# Designing a minibinder against a fungal glutathione peroxidase

The target is a glutathione peroxidase from Agaricomycetes, and the starting design is a helical minibinder of 94 residues. Every structure and change in binding described here is computed, not measured.

Target sequence: MTRADIKERVDKIIEENKVAVFSKSYCPYCMKAKKLLQNNYSDVQTTVLELDTENDGAQIQDYLQEKSGQRTVPNIFIGQKHIGGSSDLADLENEGKLKALMA

Starting design: QIDYEEVLREFYEKFKEAFREAKDLRELIQALHQFFYEAFEDNEELMEELMEFLDEIDRILEENDKGGEFFKDISFEELFEKLKDEMVRYFKLQ

In silico complex, binder last:
């Protein structure tokens, strides 16, 4: 895929879903983030893209680095805003701030 | 308490095994990630450093894997030294 095709795909996932999680299926920290979202926010429209199953996974990560400053997984967006990784998500939940972002 | 000398020895052997056995870059990356997840599993305080380190390992492997011709222009030993150097840097080893 071209860089323009990668940008379009990623931006669409982020735009069309309240929560977008860019993930690797074998990563325990990605599993932790997905479990938190499922347990506490199962009613929120969430899309997970497993980059390890994508032919263009590395190019997607390069674009995410450009877009957000973060190449690592999990890479989480809520309401089109970059949240960060597993610890950032957990911190917002523990501080009671995550629910408001889901509105 | 991570024994970094032992982890480095095991990393060399695991990478050598994975480099020989993996059919593509994706399999090699997954094998190395699983090795390090296991090696660091009891050290939550190092999680962010680990994820950044693994991402840099991925970038090095991706840059040196030329168009699907699995590491044609670099020796295993040279590639391992690059990854070892990143481990030393990320975890502030001697």

The binder meets the target with helices 2 and 3. On helix 2, R26 hydrogen-bonds to the backbone of target D52, Q30 and H33 rest against target Y26, and Y37 lies across target Y26, C27, P28 and Y29. On helix 3, M47 touches target Y29, and M51 touches target C27, Y29 and V73.

The rest of helix 3 makes mostly polar contacts. Binder D55 hydrogen-bonds to target Q61, lies against target T72 and forms a salt bridge with target R71. That arginine also pairs with binder E62 and sits close to binder R59, while binder D58 pairs with target K24.

## 1. R26W and Q34H

Both replacements fall on binder helix 2, where R26 bonds to the backbone of target D52 and Q34 grazes target Y26. Compared with the starting design, they produce far looser predicted binding.

No reliable pose emerges, so new contacts cannot be assigned. Tryptophan may be a poor substitute for a flexible, charged hydrogen-bond donor, but its effect cannot be separated from that of Q34H. Neither is kept.

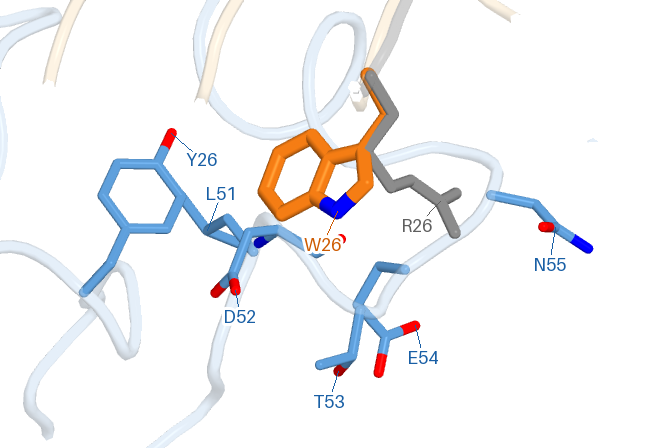
R26W laid onto the earlier pose near target Y26 and D52, with the old side chain in gray, the new one in orange and target residues in blue. The close-ups each come from a single predicted structure, whose polar contacts are dashed; the discussion ignores those that don't recur across predictions.

## 2. M51L and D58L

Binder M51 lies against target C27, Y29 and V73, and binder D58 pairs with target K24. If both become leucine, the complex is predicted to form far less readily.

The binder has no dependable placement. Leucine cannot pair with lysine, so losing that salt bridge is a plausible cause, although a branched side chain at position 51 may also fit badly. The starting design remains the running best.

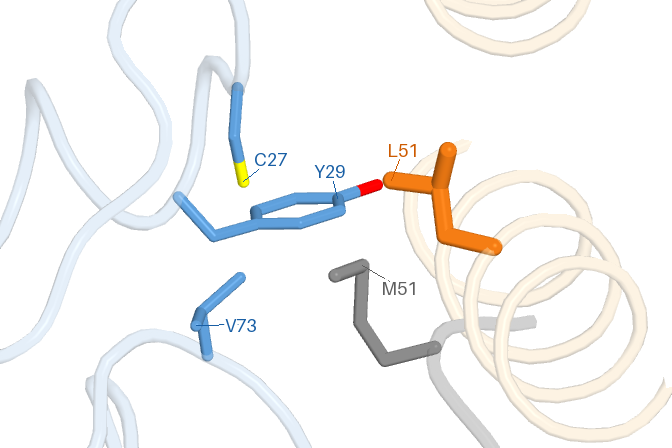
M51L laid onto the earlier pose, beside target C27, Y29 and V73.

## 3. Q34V

This design replaces only binder Q34, which brushes target Y26. The binder with Q34V is expected to bind less avidly than the running best.

V34 makes no lasting contact, and binder M51 loses its contact with target V73. Valine branches near the backbone and suits helices less well than glutamine, so it may disturb how the helices sit. The replacement is dropped.

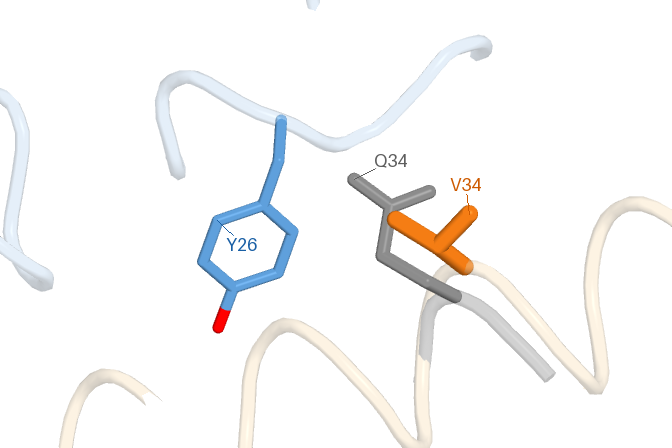
Binder Q34V and target Y26.

## 4. D58R

Binder D58, the salt-bridge partner of target K24, becomes arginine. After this replacement, the binder shows a large loss in predicted affinity relative to the running best.

The pose is too uncertain to inspect. Reversing the charge probably turns attraction to target K24 into repulsion. Together with design 2, this suggests that the acid matters, and D58 stays.

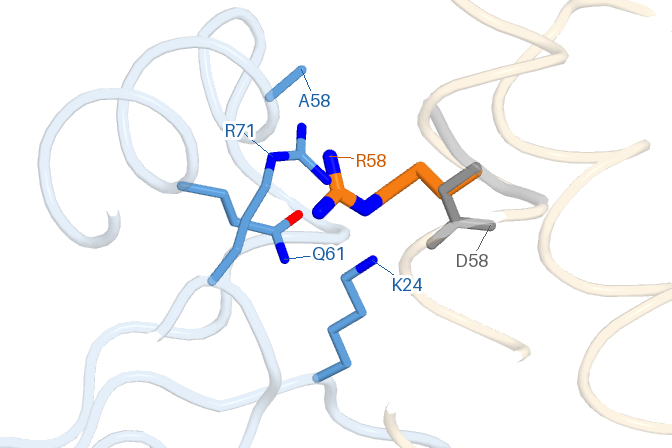
D58R laid onto the earlier pose, with target K24, Q61 and R71.

## 5. R26H and Q30A

Binder R26 reaches the backbone of target D52, and binder Q30 leans on target Y26. Assuming the binder acquires R26H and Q30A, the modelled complex is much less stable.

H26 touches target Y26 and D52 but lacks the hydrogen bond, while A30 still meets target Y26. That ring gains contact with binder I29 and loses it with binder Y37. The missing bond or the smaller side chain at position 30 could be responsible, and neither replacement is kept.

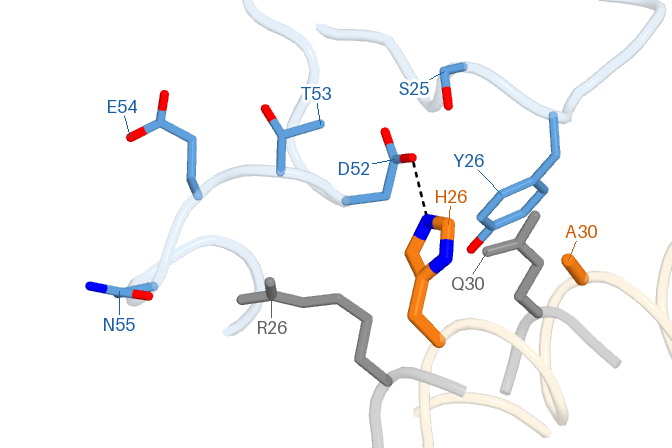
R26H and Q30A near target S25, Y26 and D52.

## 6. Y37L and E62N

Binder Y37 spans target Y26 through Y29, and binder E62 pairs with target R71. The binder bearing Y37L and E62N is predicted to underperform the running best by a wide margin.

No trustworthy pose results. The design gives up an aromatic ring and a negative charge together, and either loss might unsettle the interface. Both replacements are set aside.

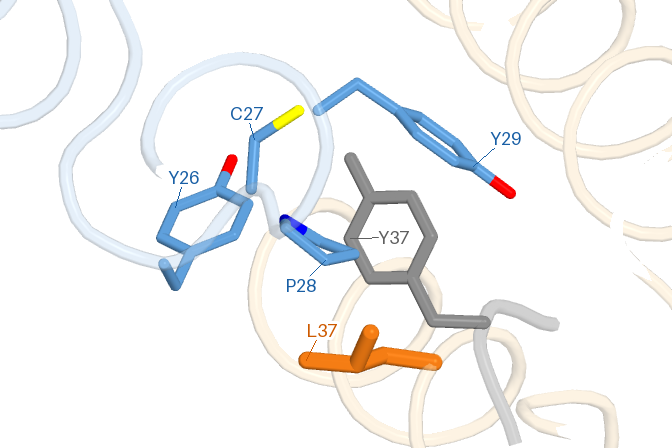
Y37L laid onto the earlier pose, against target Y26, C27, P28 and Y29.

## 7. M47E and M51A

Both binder methionines touch target Y29, and M51 also reaches target C27 and V73. Compared with the running best, M47E and M51A together produce tighter predicted binding.

E47 still lies against target Y29, while A51 now meets target T72. A small side chain may let helix 3 settle more comfortably, and glutamate may suit a partly exposed edge, but neither is tested alone. Both are carried forward in the new running best.

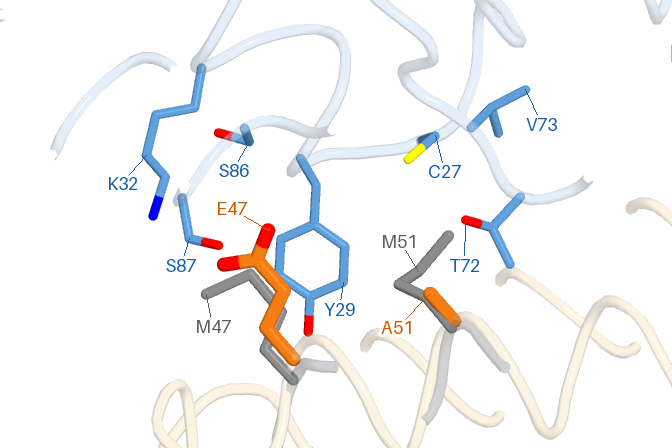
M47E and M51A among target C27, Y29, T72, V73 and S87.

## 8. I29K

Binder I29, on helix 2, makes only glancing contact with target Y26. If the binder undergoes I29K, its complex is expected to form more readily.

K29 rests against target Y26, and the pose shifts. Binder R26 gains a hydrogen bond to target S25 and contact with target Y26, and binder E47 bonds to the backbone of target S87. Meanwhile, binder Y37 leaves target Y26 and C27, and binder E62 loses its salt bridge with target R71.

Lysine's long chain can lie along an aromatic ring, though the benefit may come from the whole rearrangement. I29K joins the running best.

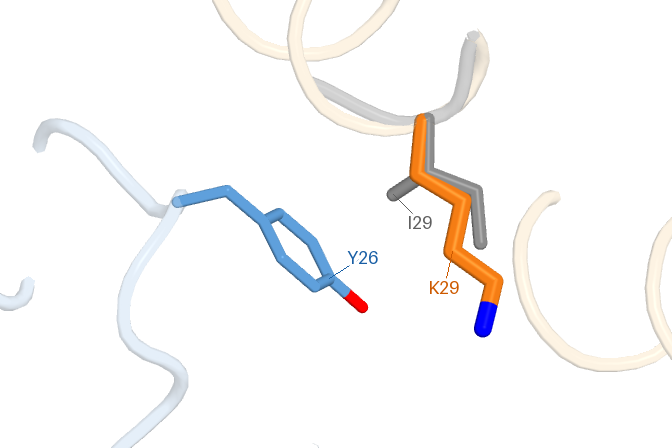
I29K beside target Y26, with the old binder laid onto the new pose.

## 9. E41K and E48K

Binder E41 on helix 2 and E48 on helix 3 have no persistent target contacts. The binder bearing lysine at both positions is predicted to outperform the running best.

K48 forms a salt bridge with target D88, while K41 remains without a partner. The new pair is the likeliest explanation, although the overall change in charge could contribute and neither replacement is isolated. Both are carried forward.

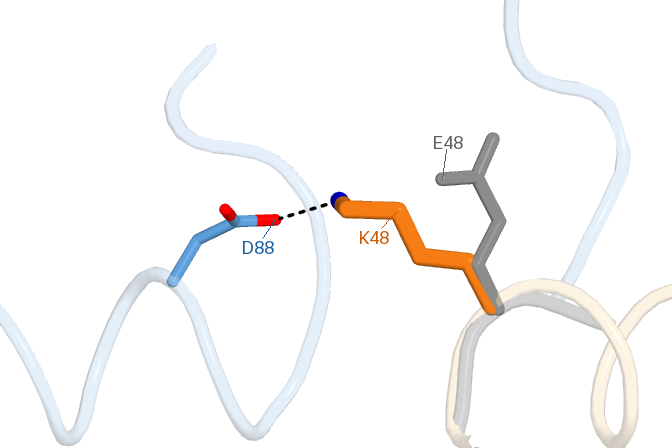
Binder E48K and target D88.

## 10. K29P

Binder K29, which lies along target Y26, becomes proline. In the predictions, this binder should bind less avidly than the running best.

P29 has no stable contact, and binder R26 loses its hydrogen bond to target S25. Proline lacks both lysine's reach and a backbone NH, so it probably removes packing and may distort helix 2. K29 is retained.

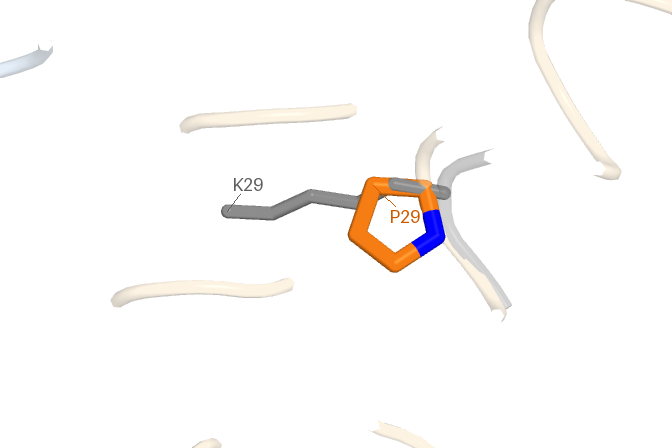
K29P with the old binder laid onto the new pose and no target residue near enough to draw.

## 11. Y37F

Binder Y37 now sits against target P28 and Y29, and this replacement removes its hydroxyl. After Y37F, predicted affinity is about level with the running best.

F37 keeps both contacts, which suggests that the ring does the packing and the hydroxyl adds little. The running best keeps Y37.

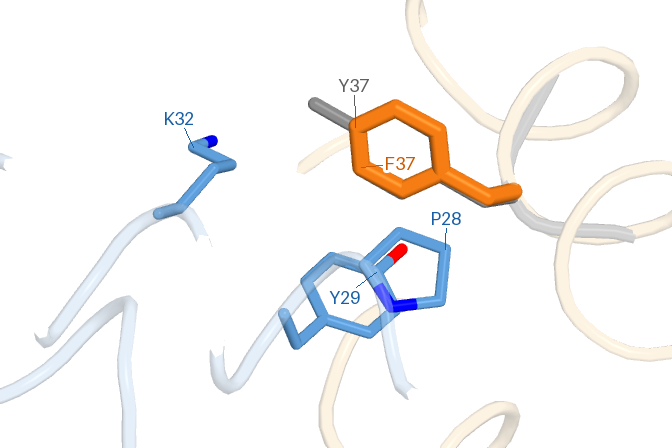
Y37F with target P28, Y29 and K32.

## 12. E44P

Binder E44, early in helix 3, only skims target K32. Assuming the binder acquires E44P, the complex is computed to be about as stable as before.

P44 has no lasting target contact, but there is little to lose here. Proline is often tolerated near the start of a helix, which may also help. The replacement is not adopted.

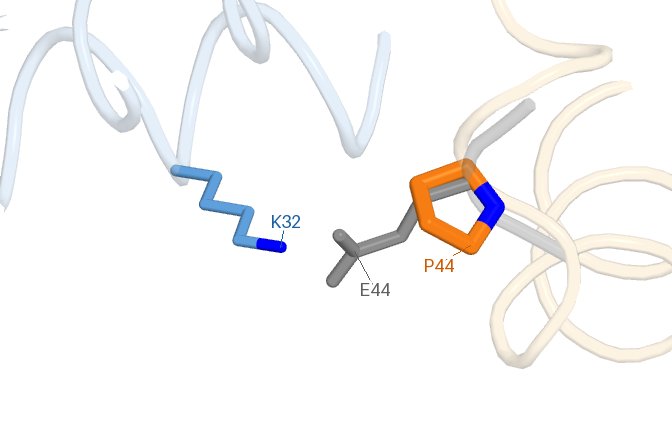
Binder E44P and target K32.

## 13. Q1S and R26K

Binder Q1 lies in a loop with no regular target contact. Binder R26 hydrogen-bonds to target S25, leans on target Y26 and forms a salt bridge with target D52. Compared with the running best, Q1S and R26K produce roughly equivalent predicted binding.

S1 stays out of contact, and K26 keeps only the bond to target S25. A flexible, positively charged donor may be enough here. Neither replacement is carried forward.

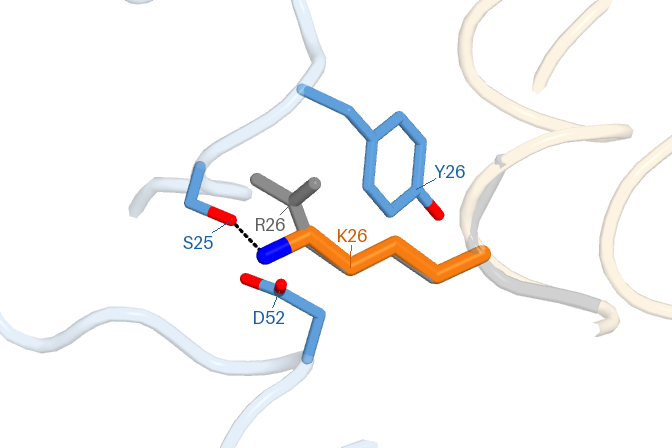
R26K near target S25, Y26 and D52.

## 14. R59Q

Binder R59 holds its positive charge close to that of target R71. If the binder undergoes R59Q, the complex is predicted to form about as readily.

Q59 just brushes target R71. Removing the like charge brings no clear benefit, perhaps because solvent and nearby binder acids already soften the repulsion. R59 stays.

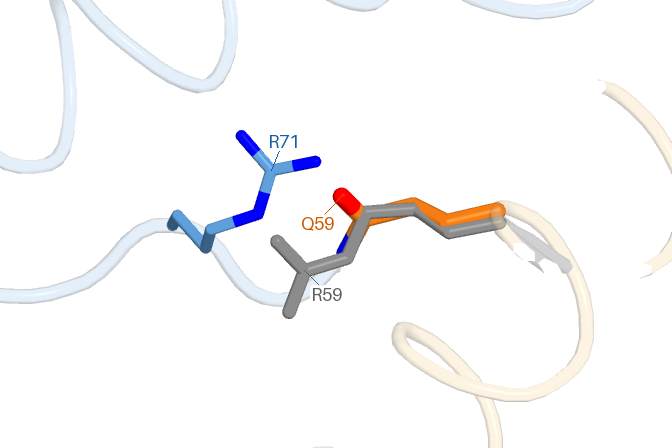
Binder R59Q and target R71.

## 15. R26K

This design changes binder R26 alone, where it engages target S25, Y26 and D52. The binder with R26K is expected to bind about as avidly as the running best.

K26 bonds to target S25 and touches target Y26, without the salt bridge to target D52. That bridge therefore seems dispensable when lysine supplies the hydrogen bond, in agreement with design 13. The running best is unchanged.

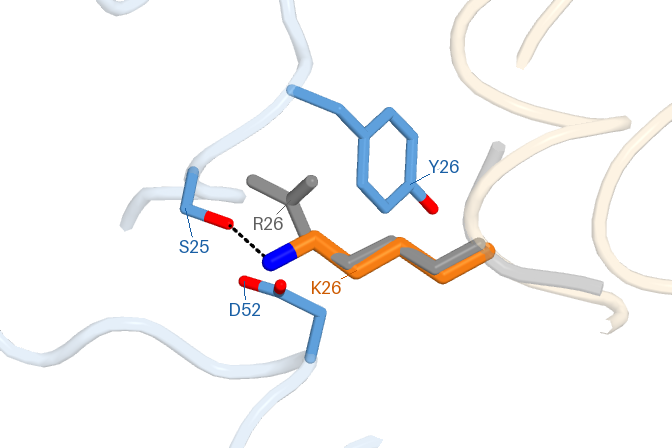
R26K with target S25, Y26 and D52.

## 16. R26Y and Y37L

Binder R26 engages target S25, Y26 and D52, and binder Y37 covers target P28 and Y29. The binder bearing R26Y and Y37L underperforms the running best in the predictions.

The new binder tyrosine touches target Y26 but makes neither the hydrogen bond nor the salt bridge. L37 still meets target P28 and Y29. Lost polar contacts at position 26 are a plausible cause, although leucine may also pack less well than a ring. Both replacements are dropped.

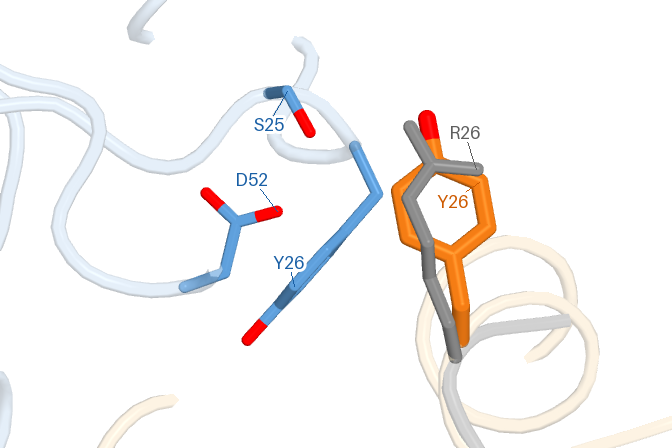
Binder R26Y beside target S25, Y26 and D52.

## The final design

The best overall is design 9, which carries I29K, E41K, M47E, E48K and M51A. Its predicted binding is far better than that of the starting design, and its interface is modelled with confidence.

Final sequence: QIDYEEVLREFYEKFKEAFREAKDLRELKQALHQFFYEAFKDNEELEKELAEFLDEIDRILEENDKGGEFFKDISFEELFEKLKDEMVRYFKLQ

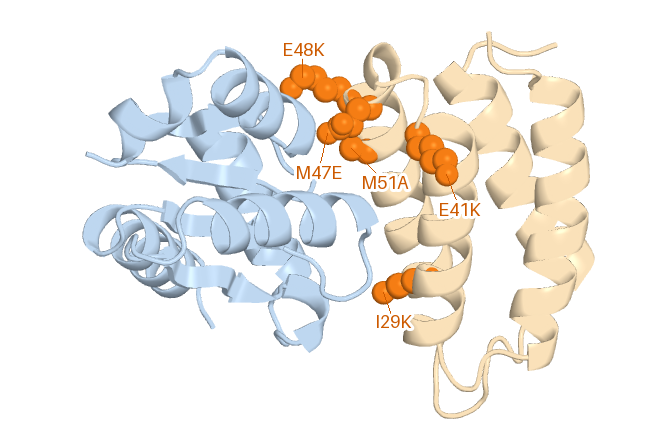
The final complex, with the target in pale blue, the binder in pale orange and side chains that differ from the start as orange spheres.

## What this target wants from a binder

On binder helix 2, the predictions favor side chains that gather around target Y26, namely K29, Q30, H33 and a long, positive donor at position 26. Arginine and lysine both serve there, each bonding to target S25. At binder position 37, either tyrosine or phenylalanine covers target P28 and Y29.

On helix 3, they favor glutamate at 47 together with alanine at 51, in place of the two methionines. Binder E47 bonds to target S87 and joins binder L50 against target Y29, while binder A51 and E52 meet target T72. Complementary charges flank this packing: binder K48 with target D88, binder D55 with target R71, and binder D58 with target K24. The evidence is most direct for D58, since K48 arrives together with K41 and D55 is never varied.

The predictions argue against a positive charge at binder position 58, proline at 29 and valine at 34. Rings at 26 and leucine at 37, 51 or 58 also appear only in poorer designs, though always alongside another replacement. Removing the like charge at 59 or placing proline at 44 makes little predicted difference.